# Designing an antibody Fv against a DUF2187 domain-containing protein

The most distinctive residue at this site on the DUF2187 domain-containing protein was a loop phenylalanine, surrounded by side chains from both chains of the starting Fv. Nothing was tested at the bench: all structures and effects on binding are computed predictions.

Target sequence: MKIIKLYADEHGVFSVGESVGFSSRIVFEINEYDEFYEVRYSNSKLVSHINKTYVFRVDLMEED

Starting Fv: VH: QVQLKESGPGLVAPSQSLSITCTVSGFSLADYIVHWVRQPPGKGLEWLGVIETFGGKYYNSALMSRVSISKDNSKSQVFLKMKSLQTDDTAMYYCARFIKIEGSRLFGIDYWGQGTSVTVSS VL: QAVVTQESALTTSPGETVTLTCRSSTGAITEDNFANWVQEKPDHLFTGLIGGTTNRFPGVPARFSGSLIGDKAALTITGAQTEDEAIYFCALPLDDVMVFGGGTKLTVL

Co-folded model of the target and the binder:
Amino acid sequence: MKIIKLYADEHGVFSVGESVGFSSRIVFEINEYDEFYEVRYSNSKLVSHINKTYVFRVDLMEED
Amino acid sequence: QVQLKESGPGLVAPSQSLSITCTVSGFSLADYIVHWVRQPPGKGLEWLGVIETFGGKYYNSALMSRVSISKDNSKSQVFLKMKSLQTDDTAMYYCARFIKIEGSRLFGIDYWGQGTSVTVSS
Amino acid sequence: QAVVTQESALTTSPGETVTLTCRSSTGAITEDNFANWVQEKPDHLFTGLIGGTTNRFPGVPARFSGSLIGDKAALTITGAQTEDEAIYFCALPLDDVMVFGGGTKLTVL
């Protein structure tokens, strides 16, 4: 199971392969940790930590 | 029919605060991003900030200490607040819709309000 | 602070093809920058033309097209008309901000 989409209040929607909101940053991967989700981008060195208290939906996809 | 309409105070004294309401129709604020932009007389456009569908906010770094954006999805309203106004804050103020269609590259600001004039004068 | 640069003014004639350009101080504009083009007509009539660098919004005339030319975004008007006399703004979503260019005043004589 891998995370393909993250819905966070105040932070927005993060979809693997798509930009975040109006920005140019393309989500590369979303990793789960104990207290937060980590978002990494293919075209930026920025790493976002989204506290789980903001997250109200996570979409996962089965891996082949 | 998509519409955005700004409503503001018109005239503001220096050092006072500004509140502008953007009322939208023909679309849901739960599904669309709204930007705030101003144009001083005879000058170009200055981006003020944005509120995203789930409430995320970003501001022009030069103005972020003075600008606040919020919305009420149930009332179809987006709010701009600015504090400590000076004469160089005199401008037309606009709200504008940003469309983003997943699976296509149709991303951008498509519909603009007619604007509201704000004059900062003693 | 990122700067988006456009030509200050261009002059064309009805029927001619004219290209407006948009450059970012942060580097080359790519397909992932989603360049926007906006038209301003009198009196403060703003209309979105192009989003996602190449995509016309519904109702925008086919003579308007967006593209990448080298490191720049471009707006091309193929067969300019007198009603195309306007100011054209490029806007780029750069990280967490939107940056507008200074605008190009297009004169059609």

Numbering runs sequentially along each chain, not by an antibody scheme, and the phenylalanine is target F22. Each variant was made from, and compared with, the best design so far, called the parent.

## 1. Heavy K100W

Heavy K100, in CDR-H3, lay against target G21 and hydrogen-bonded to the S19 side chain and the backbone of S19 and G21. With tryptophan there, predicted affinity decreased sharply. No reliable pose emerged, but a rigid indole probably could not reproduce lysine's polar contacts.

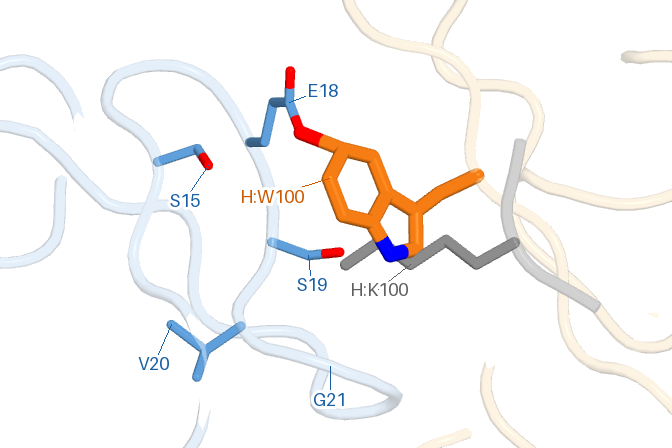
Heavy K100W is shown with the old side chain in gray, the new one in orange, and target residues including S19 and G21 in blue. Dashes in these pictures mark polar contacts in a single prediction; the text goes by what most predictions agree on, which may be fewer bonds.

## 2. Heavy F54Y

In CDR-H2, heavy F54 touched target V13 and F56 and shared a backbone hydrogen bond with E10. The tyrosine variant ranked about the same as the parent. It kept those contacts and also touched target G12, so the hydroxyl seemed to add little.

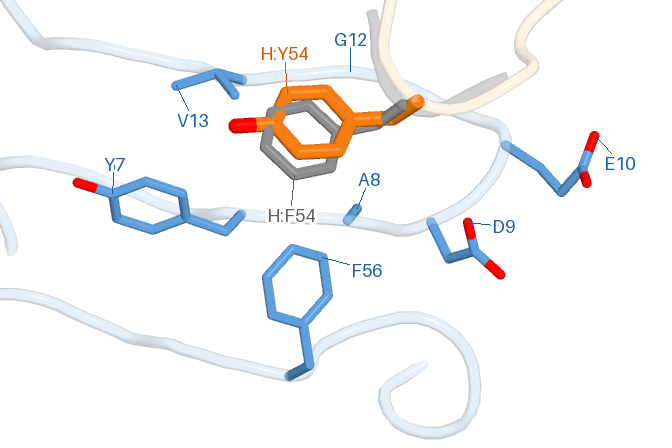
Heavy F54Y appears beside target E10, G12, V13 and F56.

## 3. Heavy Y58R

Arginine replaced heavy Y58, a CDR-H2 residue resting against target F22. Predicted binding was essentially unchanged. The arginine only grazed F22, and heavy E52 lost its hydrogen bond to that residue's backbone, suggesting that neither contact was essential.

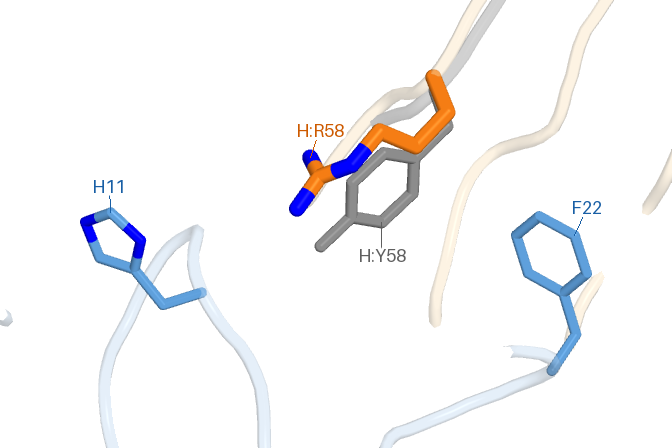
Heavy Y58R is drawn with target H11 and F22.

## 4. Heavy V50I

Heavy V50, also in CDR-H2, contacted target F22, and isoleucine enlarged it by one carbon. This variant was predicted to bind worse. Its pose was too uncertain to interpret, though there may have been no spare room beside the target's ring.

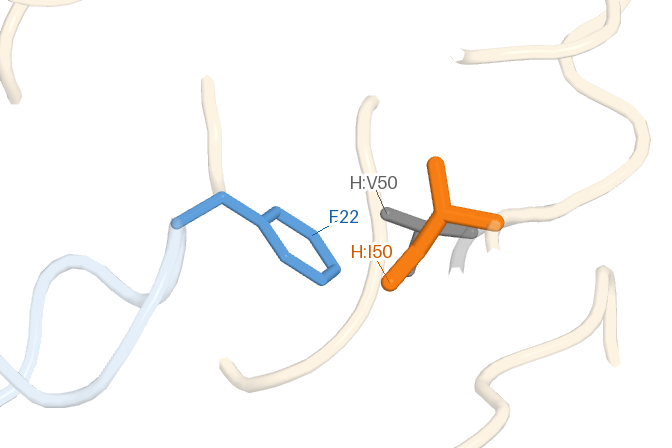
Heavy V50I is shown next to target F22.

## 5. Heavy K100Y

Tyrosine took the place of heavy K100, the lysine hydrogen-bonded to target S19 and G21. The variant ranked far worse and could not be placed on the target with confidence. Since tryptophan had fared similarly, the position probably needed lysine's charge or slender, flexible shape, and a hydrogen-bond donor on a ring was not enough.

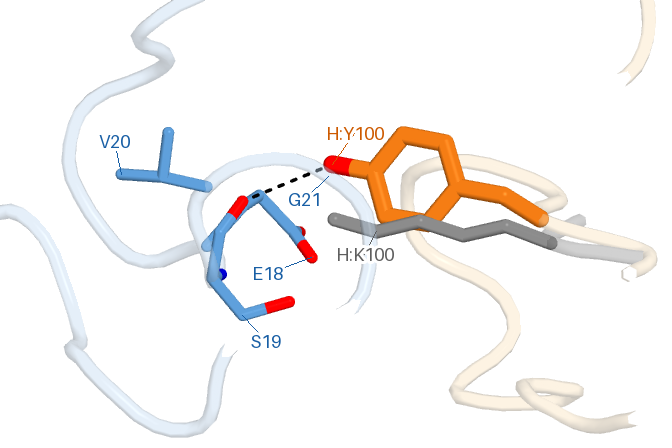
Heavy K100Y appears with target E18, S19, V20 and G21.

## 6. Heavy F98G

Heavy F98 in CDR-H3 sat against target F22, and glycine removed its side chain altogether. The replacement was predicted to diminish binding. There was no dependable pose, but it plausibly took a wall from the F22 pocket and loosened CDR-H3.

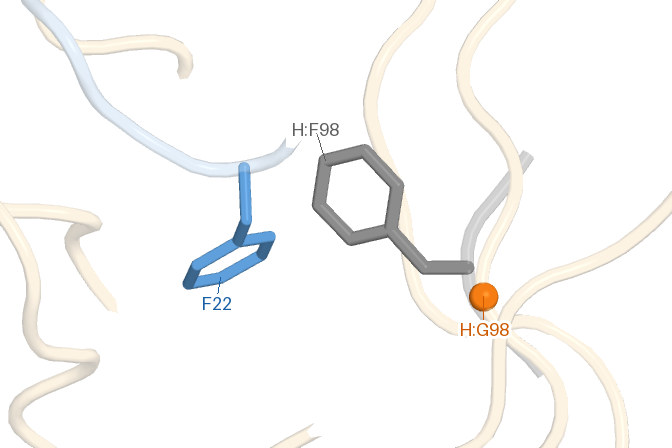
Heavy F98G is drawn alongside target F22.

## 7. Heavy F107K

Heavy F107 in CDR-H3, which only brushed target S19, became lysine. Predicted affinity increased greatly, and this variant became the parent.

The lysine hydrogen-bonded to target S19 and the backbone of G21, F22 and S23. Target E18 gained a salt bridge with heavy K100 and a hydrogen bond with the backbone of heavy G103. In exchange, heavy K100 lost its hydrogen bonds to the target's S19 side chain and G21 backbone, and heavy K57 lost its salt bridge to target E10. The likely explanation is that the loop's exposed oxygens suited an ammonium group, which donates hydrogen bonds as a phenyl ring cannot.

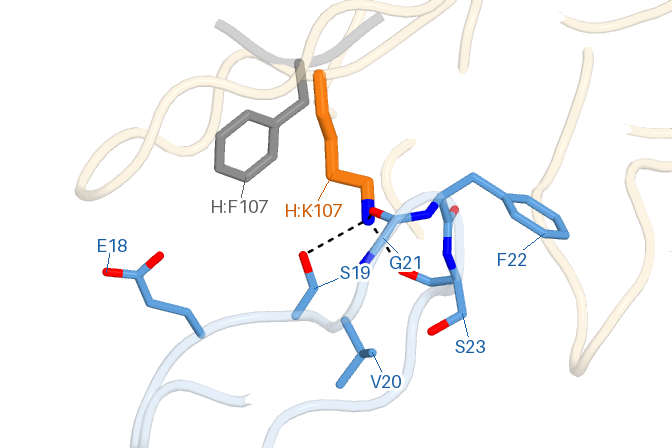
Heavy F107K is shown with the target loop from E18 to S23.

## 8. Light V97M

Methionine replaced light V97, a CDR-L3 residue in marginal contact with target F22. The variant ranked better, so the replacement was carried forward with heavy F107K. Methionine's contact was just as marginal, leaving the gain unexplained by the interface contacts.

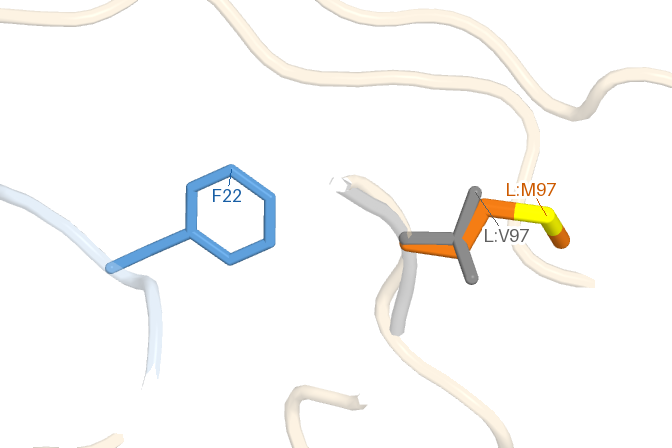
Light V97M appears with target F22.

## 9. Light P93R

Light P93 in CDR-L3 nestled against target F22 and S23, its backbone hydrogen-bonded to S24. With arginine, the Fv was predicted to bind far worse. No trustworthy pose was found; the long, charged side chain may have crowded the pocket, or CDR-L3 may have needed proline's rigidity.

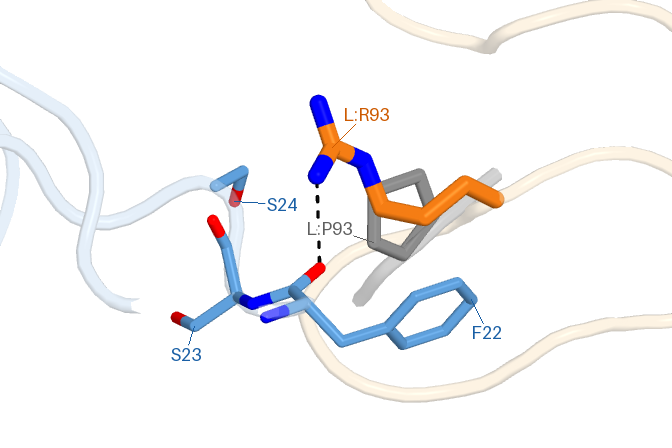
Light P93R is drawn with target F22, S23 and S24.

## 10. Light F34Y

This replacement added a hydroxyl to light F34, which reached from CDR-L1 to target S19, S24 and I26. The modelled interface deteriorated. Tyrosine kept the S24 contact, touched target F22 and hydrogen-bonded to its backbone, but left S19 and I26. Heavy K100 also lost its salt bridge to target E18, and heavy E52 its packing against F22. The new hydrogen bond apparently did not repay the rearrangement.

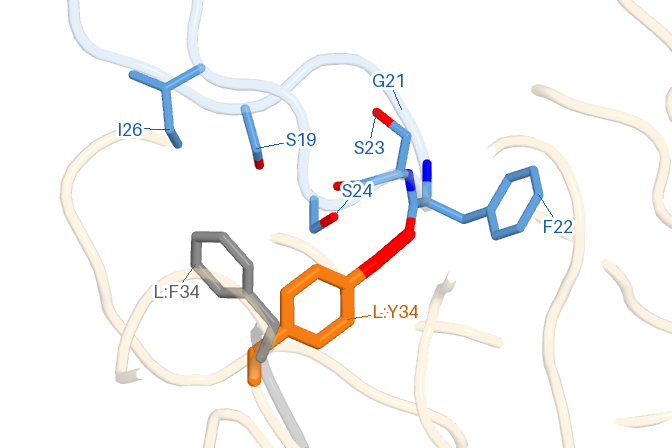
Light F34Y is shown among target S19, F22, S24 and I26.

## 11. Heavy I33H

Heavy I33 in CDR-H1 lay against target G21 and F22. Histidine left predicted affinity about where it was, and the parent was retained. The ring kept both contacts, although heavy E52 no longer packed against F22. Covering this surface perhaps mattered more than being strictly hydrophobic.

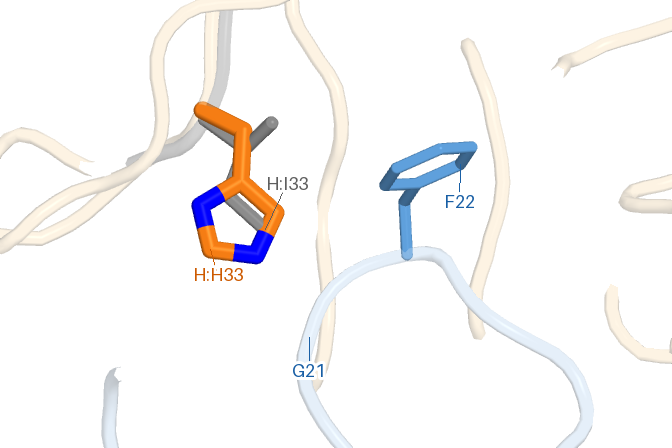
Heavy I33H appears beside target G21 and F22.

## 12. Heavy F54L

In the current parent, heavy F54 touched target G12, V13 and F56, with its backbone bonded to that of E10. Leucine was predicted to boost binding, and this variant became the parent. It gave up V13 but kept the rest, while heavy K57 regained its salt bridge to target E10. Given tyrosine's neutral result, a smaller hydrophobic side chain may have let CDR-H2 settle better than either ring did.

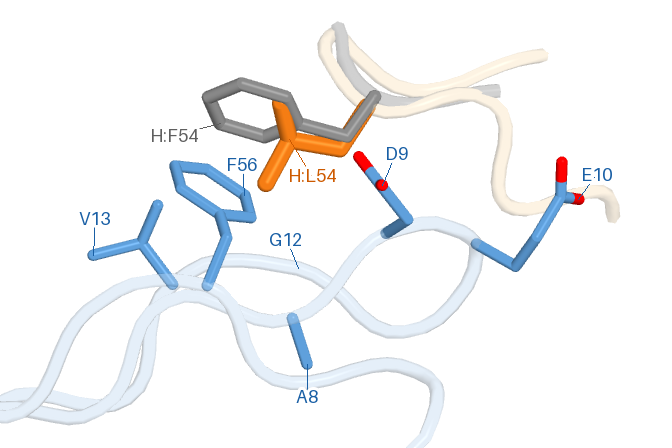
Heavy F54L is drawn with target E10, G12, V13 and F56.

## 13. Heavy H35Y

Tyrosine replaced heavy H35, a CDR-H1 residue contacting target F22. A large decrease in predicted affinity followed. Tyrosine still reached F22, but heavy I33 and light M98 lost their packing against it, as did heavy E52 against target G21. The larger ring probably pushed the loop away from the other pocket walls.

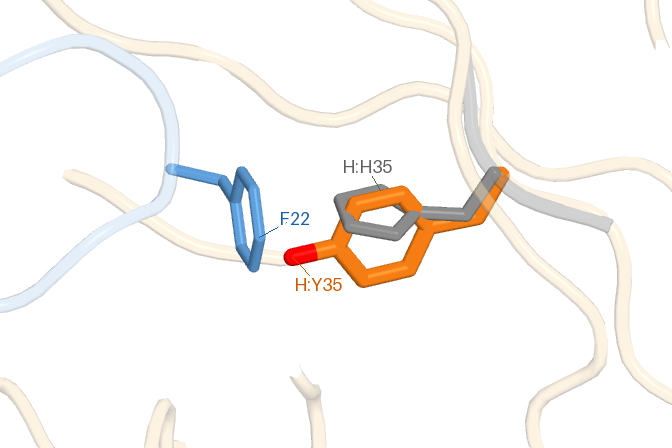
Heavy H35Y is shown next to target F22.

## 14. Heavy G55S

Heavy G55 in CDR-H2 made only glancing contact with target E10. The serine variant ranked about level with the parent and was not kept. Serine engaged E10 no more closely, which may explain the indifference, and heavy E52 lost its packing against target F22.

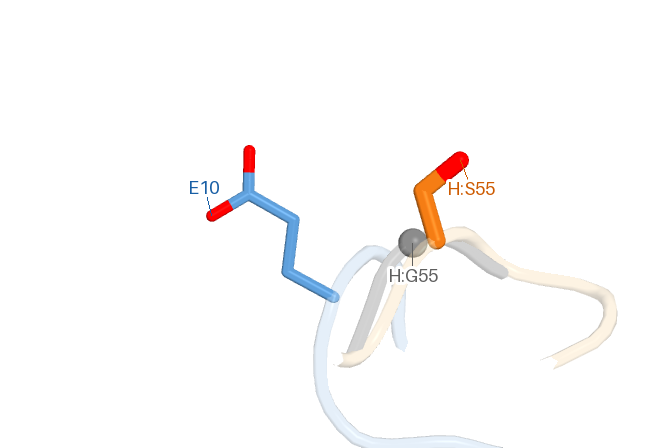
Heavy G55S appears beside target E10.

## 15. Heavy G55H

The same heavy G55, at the edge of target E10, next became histidine. Predicted binding held steady, and the parent stayed. As with serine, contact with E10 remained faint and heavy E52 stopped packing against target F22, suggesting that this side chain lay largely outside the interface.

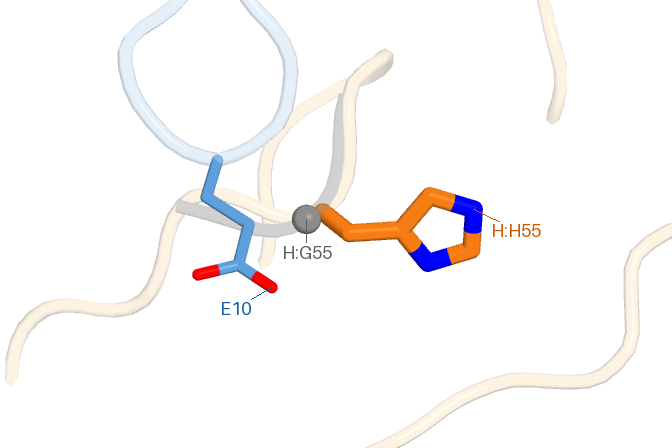
Heavy G55H is drawn with target E10.

## The final design and what the target wants

The best design was heavy F54L + heavy F107K + light V97M. It was predicted to bind far better than the start, with a confidently modelled interface.

Final Fv: VH: QVQLKESGPGLVAPSQSLSITCTVSGFSLADYIVHWVRQPPGKGLEWLGVIETLGGKYYNSALMSRVSISKDNSKSQVFLKMKSLQTDDTAMYYCARFIKIEGSRLKGIDYWGQGTSVTVSS VL: QAVVTQESALTTSPGETVTLTCRSSTGAITEDNFANWVQEKPDHLFTGLIGGTTNRFPGVPARFSGSLIGDKAALTITGAQTEDEAIYFCALPLDDMMVFGGGTKLTVL

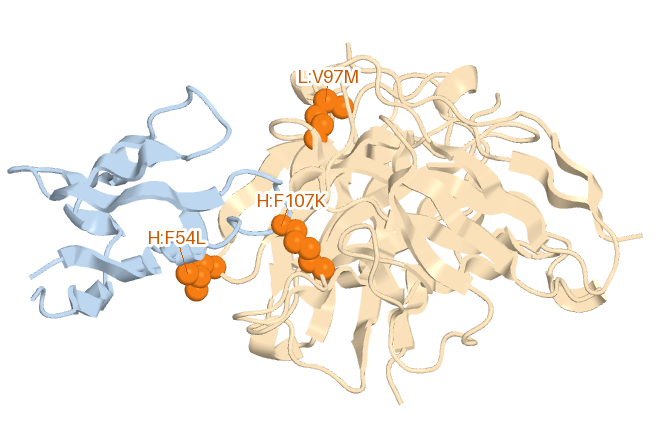
The final complex is shown with the target in pale blue, the Fv in pale orange, and side chains that differ from the start as orange spheres.

The predictions favored a snug pocket around target F22, with histidine at heavy 35, valine at heavy 50, phenylalanine at heavy 98 and proline at light 93. Heavy W47 and light M98 also lined it but were never varied. Along the target's E18 to S23 loop, they favored flexible, positively charged hydrogen-bond donors: the lysines at heavy 100 and 107.

Farther out, they preferred leucine at heavy 54 against target G12 and F56, phenylalanine at light 34 against target S19, S24 and I26, and, for unclear reasons, methionine at light 97. Salt bridges from heavy K57, heavy E102 and light D96 to target E10, K5 and R25, respectively, were present but not tested directly. Heavy 33, 55 and 58 tolerated the replacements tried.

The predictions argued against enlarging heavy 35, heavy 50 or light 93, stripping the ring from heavy 98, putting an aromatic at heavy 100, or adding a hydroxyl at light 34.